# Reading a minibinder's interface with UPF0301 protein CK539_03695

The starting design is a 68-residue minibinder that lays two helices against a helix and nearby loops of its target, UPF0301 protein CK539_03695 from Bacteroidota (possibly a single domain of it). All structures and outcomes here are computed predictions, untested by experiment.

Target sequence: MFAKNKLKPLPGRLLVAEPYLHDSHFKRAVVLLVEHNEKGSVGFILNKPLEFNVADAINNFPAFDSKACYGGPVHGDQLYFVHTLGTKIKDSIPIGNGLFWLGNFEEVKLLILANLIDSSQIIFFVGYAGWEVGQLEKEILEKSWFVSNSDHALIFKTDSSAMWTETVKKMGKSFAQMVNFPKDPSMN

Starting binder: MEELNPFGMTEEEAREIADDAEKIAEGSAVLEERGGELSDEDIRFIIKFIVRKAQELREKLEKVLERQ

Modelled complex:
Amino acid sequence: MFAKNKLKPLPGRLLVAEPYLHDSHFKRAVVLLVEHNEKGSVGFILNKPLEFNVADAINNFPAFDSKACYGGPVHGDQLYFVHTLGTKIKDSIPIGNGLFWLGNFEEVKLLILANLIDSSQIIFFVGYAGWEVGQLEKEILEKSWFVSNSDHALIFKTDSSAMWTETVKKMGKSFAQMVNFPKDPSMN
Amino acid sequence: MEELNPFGMTEEEAREIADDAEKIAEGSAVLEERGGELSDEDIRFIIKFIVRKAQELREKLEKVLERQ
């Protein structure tokens, strides 16, 4: 078996898609979980960057050299963000491990204009991944997702193309073998 | 049932007041140091931001003073 998923889903932890998850939105996705409570779960896909900078998606947003990420299929016309700025951003919601989500957007704009933050401290997402009550637990029991702890280097400093592989390697030897699985099972 | 500090503020109130003051100082510094580089729109945004933070700061202090 399988030294896996001794970790429960909690805000601040990662959901790692099994190698052959069929849903095109989540193929080899690494999802940061930001909410997990009696109303369900919310997360953001970390490793699917979009082809435009966040400043191009928002009217009157200051210049900021950061690409927006595809956070998931729900509310694809809305912008979200995860950051390490803590209480510098009023109303930020802590999710553990020095990570926060949301907060006063005007304060984010001010800090960008002041050159006091950069892309290593904040990631913007278009849309989110959502699970109804009980659904995430069911998908974990079915081994569609594995749960891992996060760290800042993985989230902010790992190339999107390498993130799934690096996360799987950090989960232990029993998971590291998945790195050698072909991306398309029909290529046996 | 948060404890009050010697100035009649909870820890959270003191932190929020300090944060508001810091944001005012940061916005003011951007205008002073980089105002010539900013668009009119950015300048207006910063000025409105400072005014709103000053109002929020004043309101928080008024609540502290009402507590005696």
């Amino acid at each position: 078996m399988f030294a896996k998923n001794k970790l429960k889903p909690l805000p601040g932890r990662l959901l790692v898609a099994e190698p052959y998850l069929h849903d095109s939105h989540f193929k080899r996705a690494v999802v940061l979980l930001v909410e997990h409570n009696e109303k369900g779960s919310v997360g953001f896909i970390l490793n699917k960057p979009l082809e435009f900078n966040v400043a191009d998606a928002i009217n009157n947003f200051p210049a900021f050299d950061s690409k927006a990420c595809y956070g998931g299929p729900v509310h694809g016309d809305q912008l979200y963000f995860v950051h390490t700025l803590g209480t510098k951003i009023k109303d930020s919601i802590p999710i553990g491990n020095g990570l926060f989500w949301l907060g006063n957007f005007e304060e984010v704009k001010l800090l960008i204009l002041a050159n006091l933050i950069d892309s290593s401290q904040i990631i913007f997402f278009v849309g989110y991944a959502g699970w109804e009550v009980g659904q995430l637990e069911k998908e974990i029991l079915e081994k569609s997702w594995f749960v891992s702890n996060s760290d800042h280097a993985l989230i902010f400093k790992t190339d999107s193309s390498a993130m799934w592989t690096e996360t799987v390697k950090k989960m232990g030897k029993s998971f590291a073998q998945m790195v050698n699985f072909p991306k398309d099972p029909s290529m046996n | 049932m948060e404890e009050l500090n010697p100035f009649g503020m909870t820890e959270e109130e003191a932190r929020e007041i300090a944060d508001d003051a810091e944001k005012i100082a940061e916005g003011s510094a951007v205008l002073e140091e980089r105002g010539g580089e900013l668009s009119d729109e950015d300048i207006r945004f910063i000025i409105k931001f400072i005014v709103r933070k000053a109002q929020e700061l004043r309101e928080k202090l008024e609540k502290v003073l009402e507590r005696q």

On the binder's first helix, Lys23, Glu26, Val30 and Arg34 face the target. On the second, Phe45, Ile46 and Phe49 cover the target's Leu110 and Leu113, while Arg52 and Lys53 pair with its Glu106 and Glu107. Each round mutates the binder and compares it with the reference, the best design so far.

## Around the target's leucines

Would Asp19→Asn, Ile46→Thr and Ile47→Lys be a step backward for this binder? No, they are a predicted step forward, and the variant becomes the reference. Position 19 still only grazes the target's Thr87, and position 47 makes no lasting contact either way. Thr46 loosens the packing that isoleucine had with the target's Leu110 and Leu113, and the binder's Lys23 loses its salt bridge to Glu107. These contacts do not explain the gain.

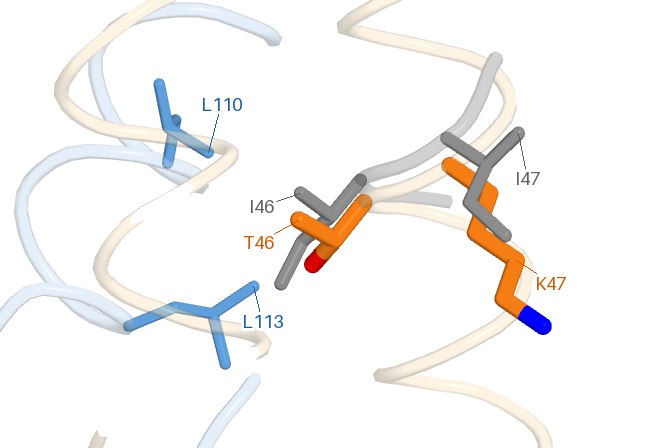
Ile46→Thr and Ile47→Lys are shown with the target's Leu110 and Leu113, with old side chains gray, new ones orange and target residues blue. Each close-up shows one of several predicted models, with close polar atoms joined by dashes; a bond that most other predictions lack is treated as absent in the text.

Might the Glu26→Met, Thr46→Met variant be expected to bind more poorly? No; binding should be similar, so the reference stays. Met26 extends beyond the target's Leu116 to Leu110, Leu111 and Ala114. Met46 restores packing against Leu110 and Leu113, and the binder's Lys23 regains its salt bridge. Methionine suits these nonpolar surfaces, yet the added contact brings no clear predicted benefit.

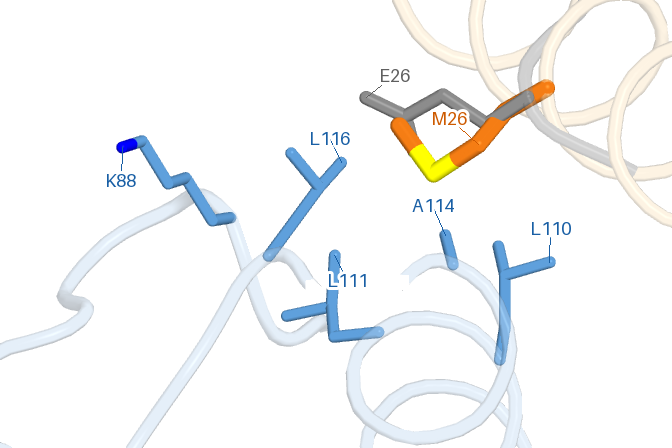
Glu26→Met is shown with the target's Lys88, Leu110, Leu111, Ala114 and Leu116.

Would Glu26→His with Leu38→Ile hurt the binder's grip? No, the pair is predicted to improve it, and both mutations enter the reference. His26 rests on the target's Leu116 as glutamate did, while loop position 38 still just brushes Leu113. The binder's Phe45 now also reaches Leu110. A mostly neutral ring may suit a leucine neighbor better than a carboxylate, though neither mutation is tested alone.

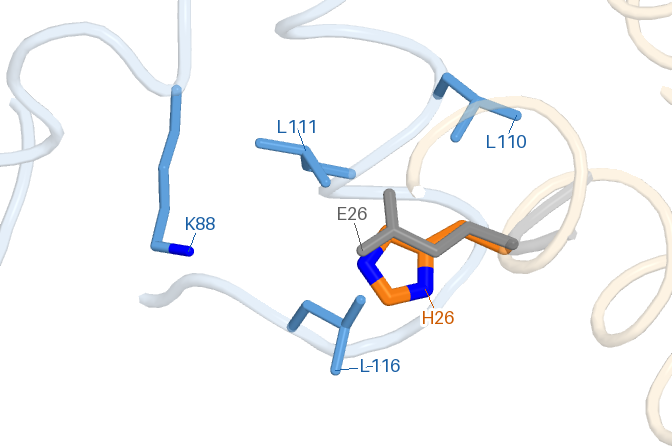
Glu26→His is shown with the target's Lys88, Leu110, Leu111 and Leu116.

## Along both binder helices

Can I order Lys23→Gly with Arg34→Val without worrying about losing binding? No, predicted binding drops sharply, and the variant finds no reliable placement. In the reference, Lys23 hydrogen-bonds to the target's Lys88 backbone and lies against Glu107 and Leu111. Arg34 hydrogen-bonds to the Leu113 backbone and to Asn115. Glycine has no side chain and tends to destabilize helices, while valine's side chain cannot hydrogen-bond, so either could be responsible.

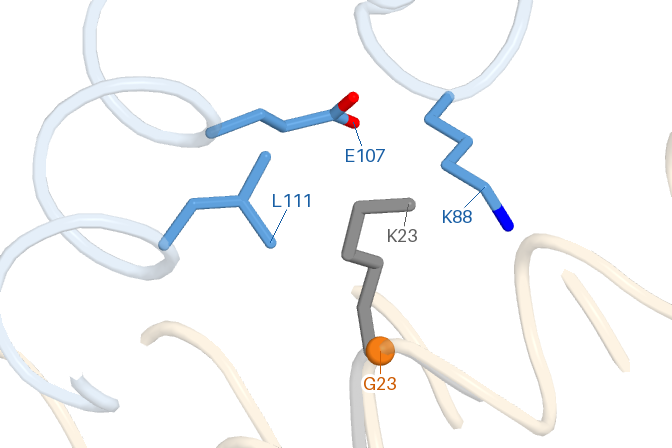
Lys23→Gly is shown with the target's Lys88, Glu107 and Leu111.

Would Phe45→Gln with Thr46→Trp set this binder back? Yes, modelled binding worsens greatly, leaving the binder's position uncertain. Phe45 spreads across the target's Glu106, Lys109, Leu110 and Leu113, a surface that polar glutamine would probably cover poorly. Tryptophan may also be too bulky where Thr46 only skims the leucines.

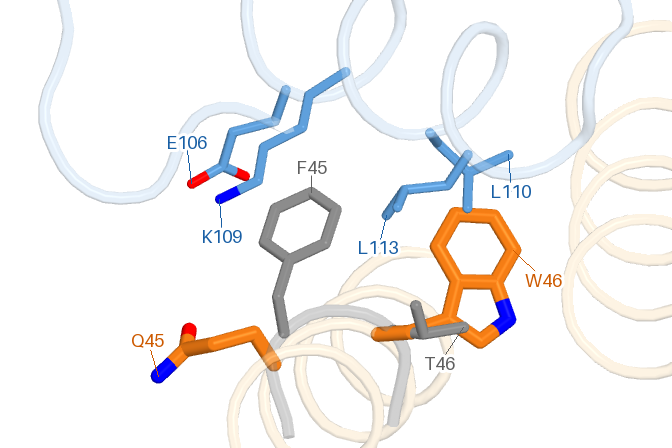
Phe45→Gln and Thr46→Trp are overlaid on the reference pose with the target's Glu106, Lys109, Leu110 and Leu113.

Might the Asn19→Ile, Glu56→Val variant be expected to bind more poorly? Yes, much poorer binding is expected. In the current reference, Asn19 hydrogen-bonds to the target's Thr87 backbone, whereas isoleucine merely grazes that residue. Val56 gives up the salt bridge to the target's Lys90. The binder's Glu22 also loses its bridge to Lys88, and its Lys23 leaves Leu111. Nonpolar side chains seem a poor match for this polar target loop.

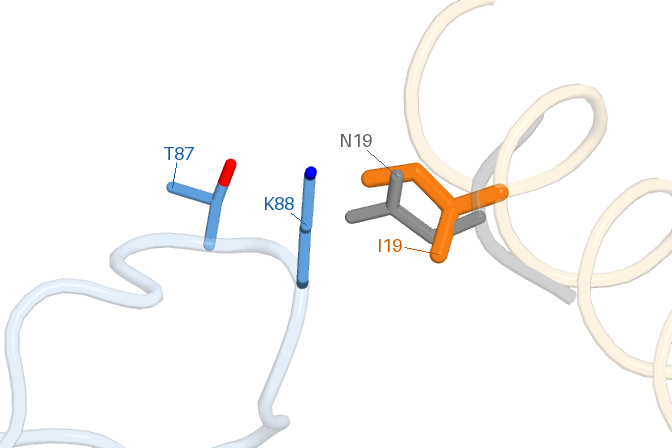
Asn19→Ile is shown with the target's Thr87 and Lys88.

Would Val30→Ala, Arg34→Gly and Phe49→Ile together weaken the grip? Yes, severely in the prediction, which yields no dependable arrangement. Val30 sits on the target's Leu113 and Ala114, Arg34 supplies hydrogen bonds nearby, and Phe49 covers Glu106, Glu107 and Leu110. Every replacement is smaller, probably leaving gaps under both helices.

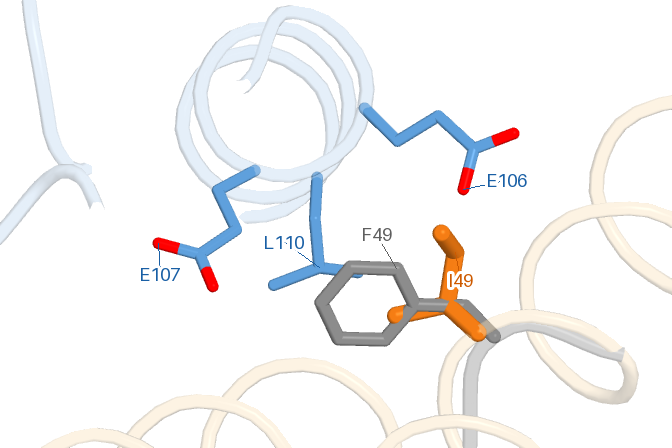
Phe49→Ile is overlaid on the reference pose with the target's Glu106, Glu107 and Leu110.

Can I order Glu41→Arg with Phe49→His and expect to keep binding? No, predicted binding falls steeply, and the complex is no longer well defined. Glu41 lies against the target's Asn60, and arginine reverses the charge there. Histidine keeps a ring at position 49, but a smaller, more polar one that may cover the target's Leu110 less well.

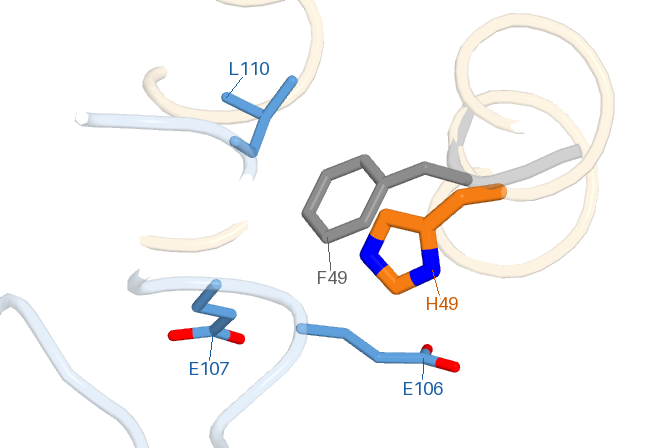
Phe49→His is overlaid on the reference pose with the target's Glu106, Glu107 and Leu110.

## At the ends of the target helix

Would Val30→Tyr with Arg34→Thr be a step backward? Yes, a large one in the model, with no settled binding position. Tyrosine may crowd the spot where valine fits against the target's Leu113 and Ala114. Threonine can hydrogen-bond, but is probably too short to replace arginine's links to Leu113 and Asn115. Losing Arg34 is common to this round and the Val34 and Gly34 variants, though it never happens alone.

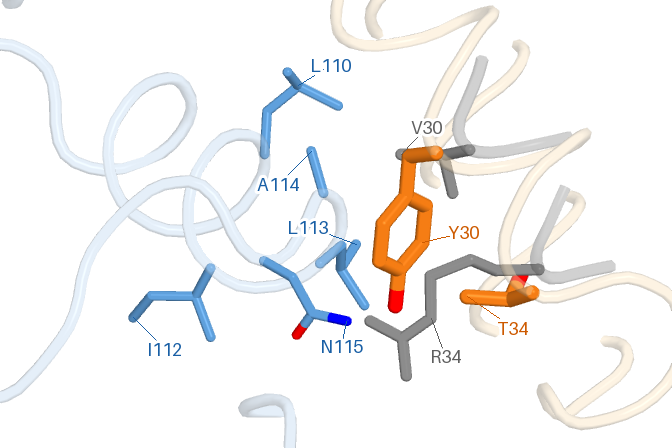
Val30→Tyr and Arg34→Thr are overlaid on the reference pose with the target's Leu110, Ile112, Leu113, Ala114 and Asn115.

Might Glu41→Leu, Phe49→Met and Arg52→His be expected to give poorer binding? Yes, far poorer, and the model cannot place the binder with confidence. Leu41 puts a nonpolar group where glutamate meets the target's Asn60, and Met49 trades a flat ring for a flexible chain. Histidine, shorter and mostly uncharged, is unlikely to preserve Arg52's salt bridge to the target's Glu106.

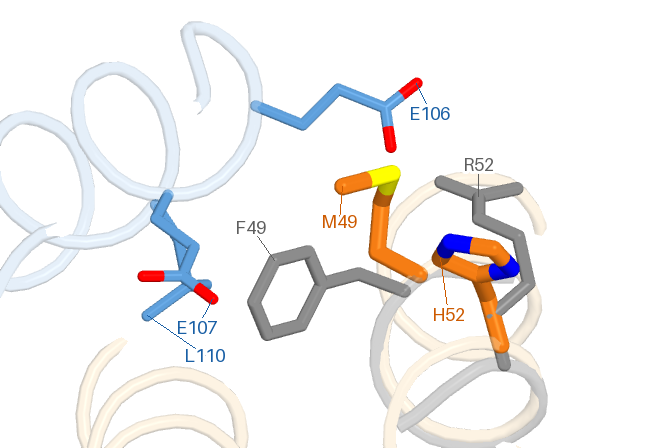
Phe49→Met and Arg52→His are overlaid on the reference pose with the target's Glu106, Glu107 and Leu110.

## Between the target's loop and helix

Would Lys23→His with Thr46→Glu hurt the binder's grip? Yes, the predicted grip is much weaker, and no trustworthy pose emerges. Histidine may reproduce neither lysine's reach to the target's Lys88 backbone nor its packing on Glu107 and Leu111. Glu46 would bring a charge beside the target's Leu110 and Leu113, where shedding water is likely to be costly.

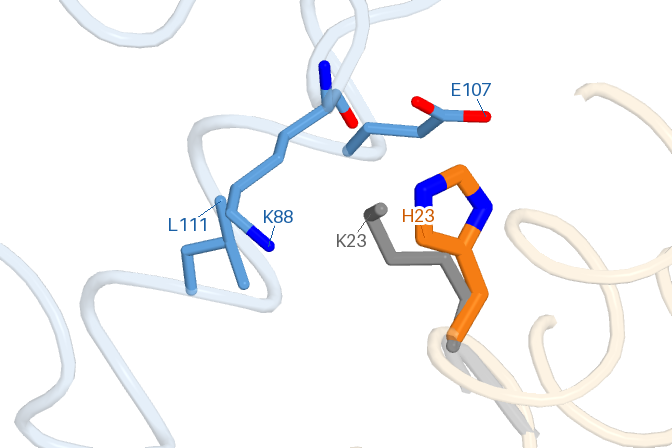
Lys23→His is overlaid on the reference pose with the target's Lys88, Glu107 and Leu111.

Can I order Lys23→Leu with Arg52→Lys without fear of losing binding? Yes, binding is predicted to improve, and this becomes the reference. Leu23 gives up the hydrogen bond to the target's Lys88 but adds Leu110 to its contacts with Glu107 and Leu111. Lys52 keeps the salt bridge to Glu106. The binder's Glu22 and Glu56 lose their bridges to Lys88 and Lys90, so better nonpolar packing plausibly outweighs those polar links.

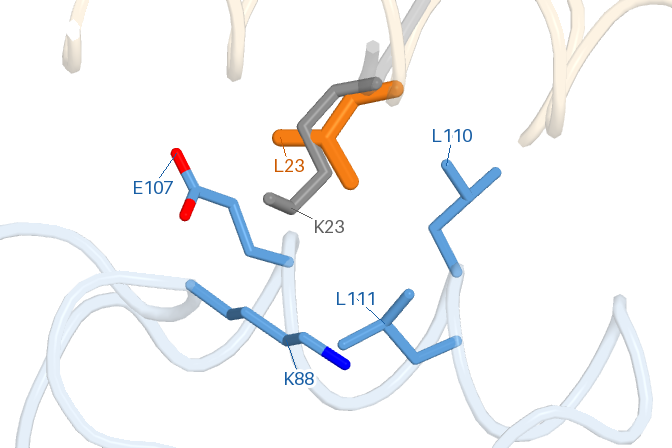
Lys23→Leu is shown with the target's Lys88, Glu107, Leu110 and Leu111.

Would Leu23→Phe with Arg44→Gln be a step backward? No, the model makes it a step forward, and both mutations are carried into the reference. Phe23 meets the same target residues as leucine, Glu107, Leu110 and Leu111, and the binder's Lys53 now packs against Glu107. Position 44 has no persistent contact before or after. The larger ring may fill the space better, although a contribution from Gln44 cannot be excluded.

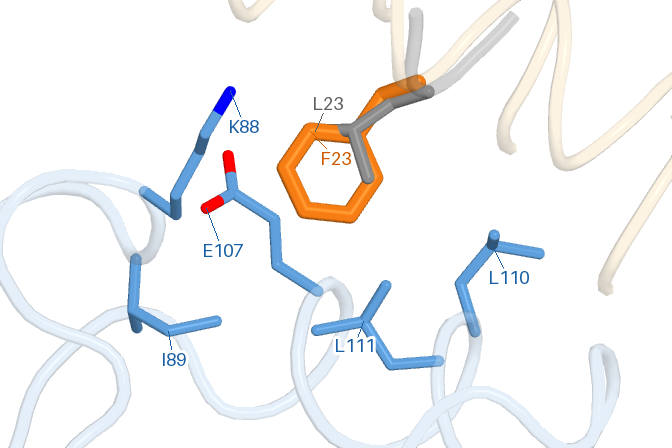
Leu23→Phe is shown with the target's Lys88, Ile89, Glu107, Leu110 and Leu111.

## Across the face of the target helix

Might the Glu22→Asn, Phe45→Val, Lys53→Arg variant be expected to bind more poorly? Yes, a large loss is expected, with no convincing docked arrangement. Glu22 has no lasting contact in this reference, and arginine keeps the charge that Lys53 offers the target's Glu107. That makes Val45 the likeliest cause: it is nonpolar, but probably too small to span the target from Glu106 to Leu113.

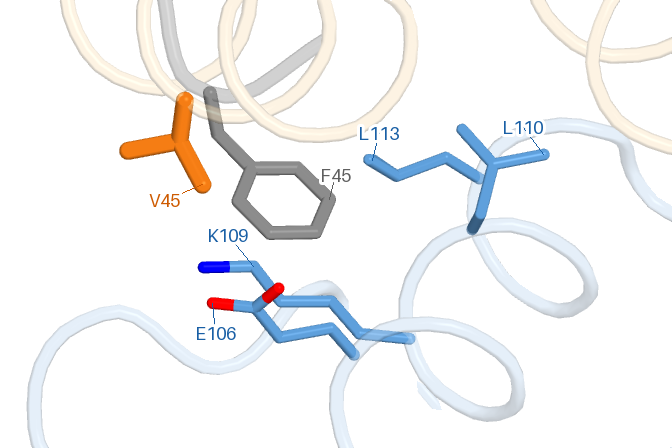
Phe45→Val is overlaid on the reference pose with the target's Glu106, Lys109, Leu110 and Leu113.

Would Phe23→Asn with Phe45→Glu loosen the grip? Yes, drastically in the prediction, which leaves the pose unresolved. Both rings rest on the target's Leu110, with Phe23 also covering Leu111 and Phe45 covering Leu113. Smaller, polar replacements probably leave that patch poorly buried, and Glu45 may also repel the target's Glu106.

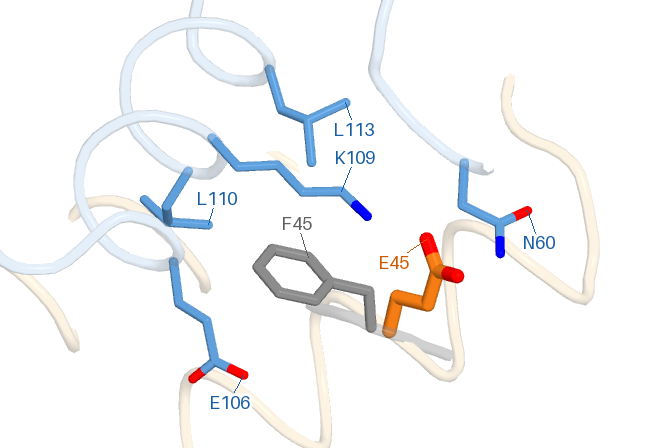
Phe45→Glu is overlaid on the reference pose with the target's Asn60, Glu106, Lys109, Leu110 and Leu113.

Can I order Asn19→Ser with Phe49→Tyr without worrying about binding? No, computed binding drops a long way. Shorter Ser19 loses the hydrogen bond to the target's Thr87 backbone. Tyr49 stays on Glu106 and Leu110 but leaves Glu107, against which the binder's Lys53 also stops packing. The added hydroxyl may disturb a close fit, though the lost hydrogen bond could matter as much.

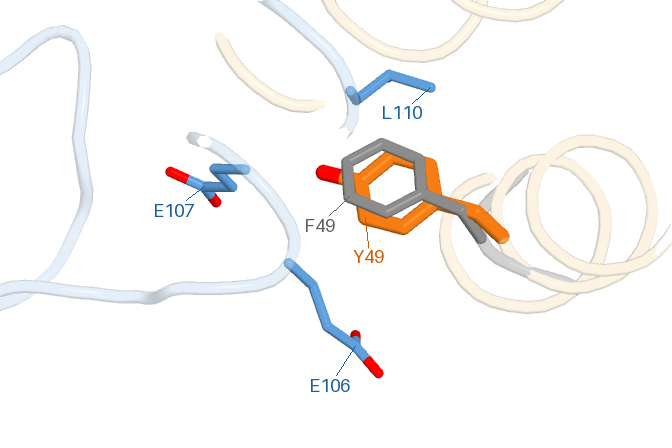
Phe49→Tyr is shown with the target's Glu106, Glu107 and Leu110.

Would Glu22→Phe, Phe49→Met and Lys52→Ser set the binder back? Yes, predicted binding is far worse. Phe22 gains packing on the target's Lys88, Leu111 and Leu116, Met49 touches the same residues as phenylalanine, and the binder's Asp42 forms a salt bridge with Lys109. Ser52, however, loses the bridge to Glu106. That loss, or a poorer fit without the ring at position 49, may outweigh the new contacts.

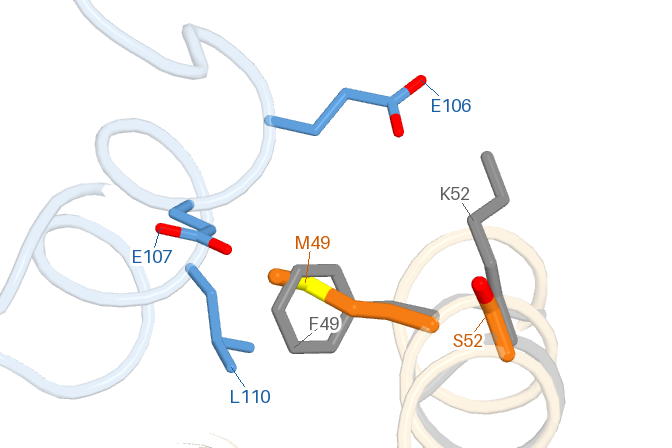
Phe49→Met and Lys52→Ser are shown with the target's Glu106, Glu107 and Leu110.

## What this target wants from a binder

The best design is the reference made by Leu23→Phe and Arg44→Gln. It also carries Asn19, His26, Ile38, Thr46, Lys47 and Lys52, has a confidently modelled interface, and is predicted to bind far better than the start.

Final binder: MEELNPFGMTEEEAREIANDAEFIAHGSAVLEERGGEISDEDIQFTKKFIVKKAQELREKLEKVLERQ

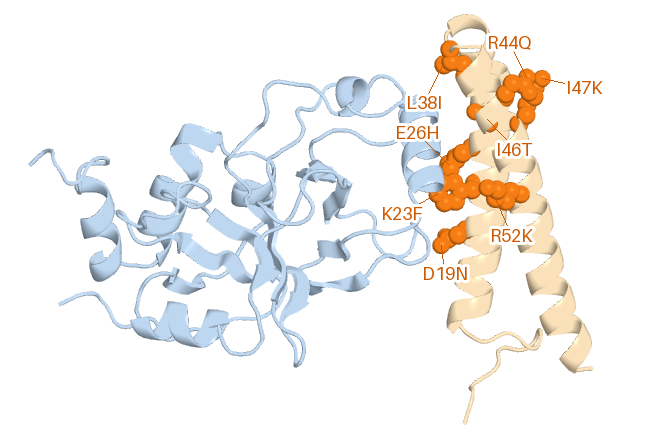
The whole final complex shows the target in pale blue and the binder in pale orange, with side chains that differ from the start as orange spheres.

The predictions favor phenylalanines at binder positions 23, 45 and 49, gathered around the target's Leu110 and reaching Leu111, Leu113 and the neighboring charged side chains. Beside them, they favor compact Val30 against Leu113 and Ala114, and His26 against Leu116.

Around this core, the favored binder offers Asn19 to the Thr87 backbone, Arg34 to the Leu113 backbone and Asn115, and positive charges at 52 and 53 to Glu106 and Glu107. Either lysine or arginine can make the bridge from position 52.

The predictions argue against shrinking the phenylalanines or making them polar, shortening Arg34, removing the charge at 52, or placing tryptophan or glutamate at 46. Because mutations always come in groups here, each preference is an inference, and extra contacts alone do not ensure better predicted binding.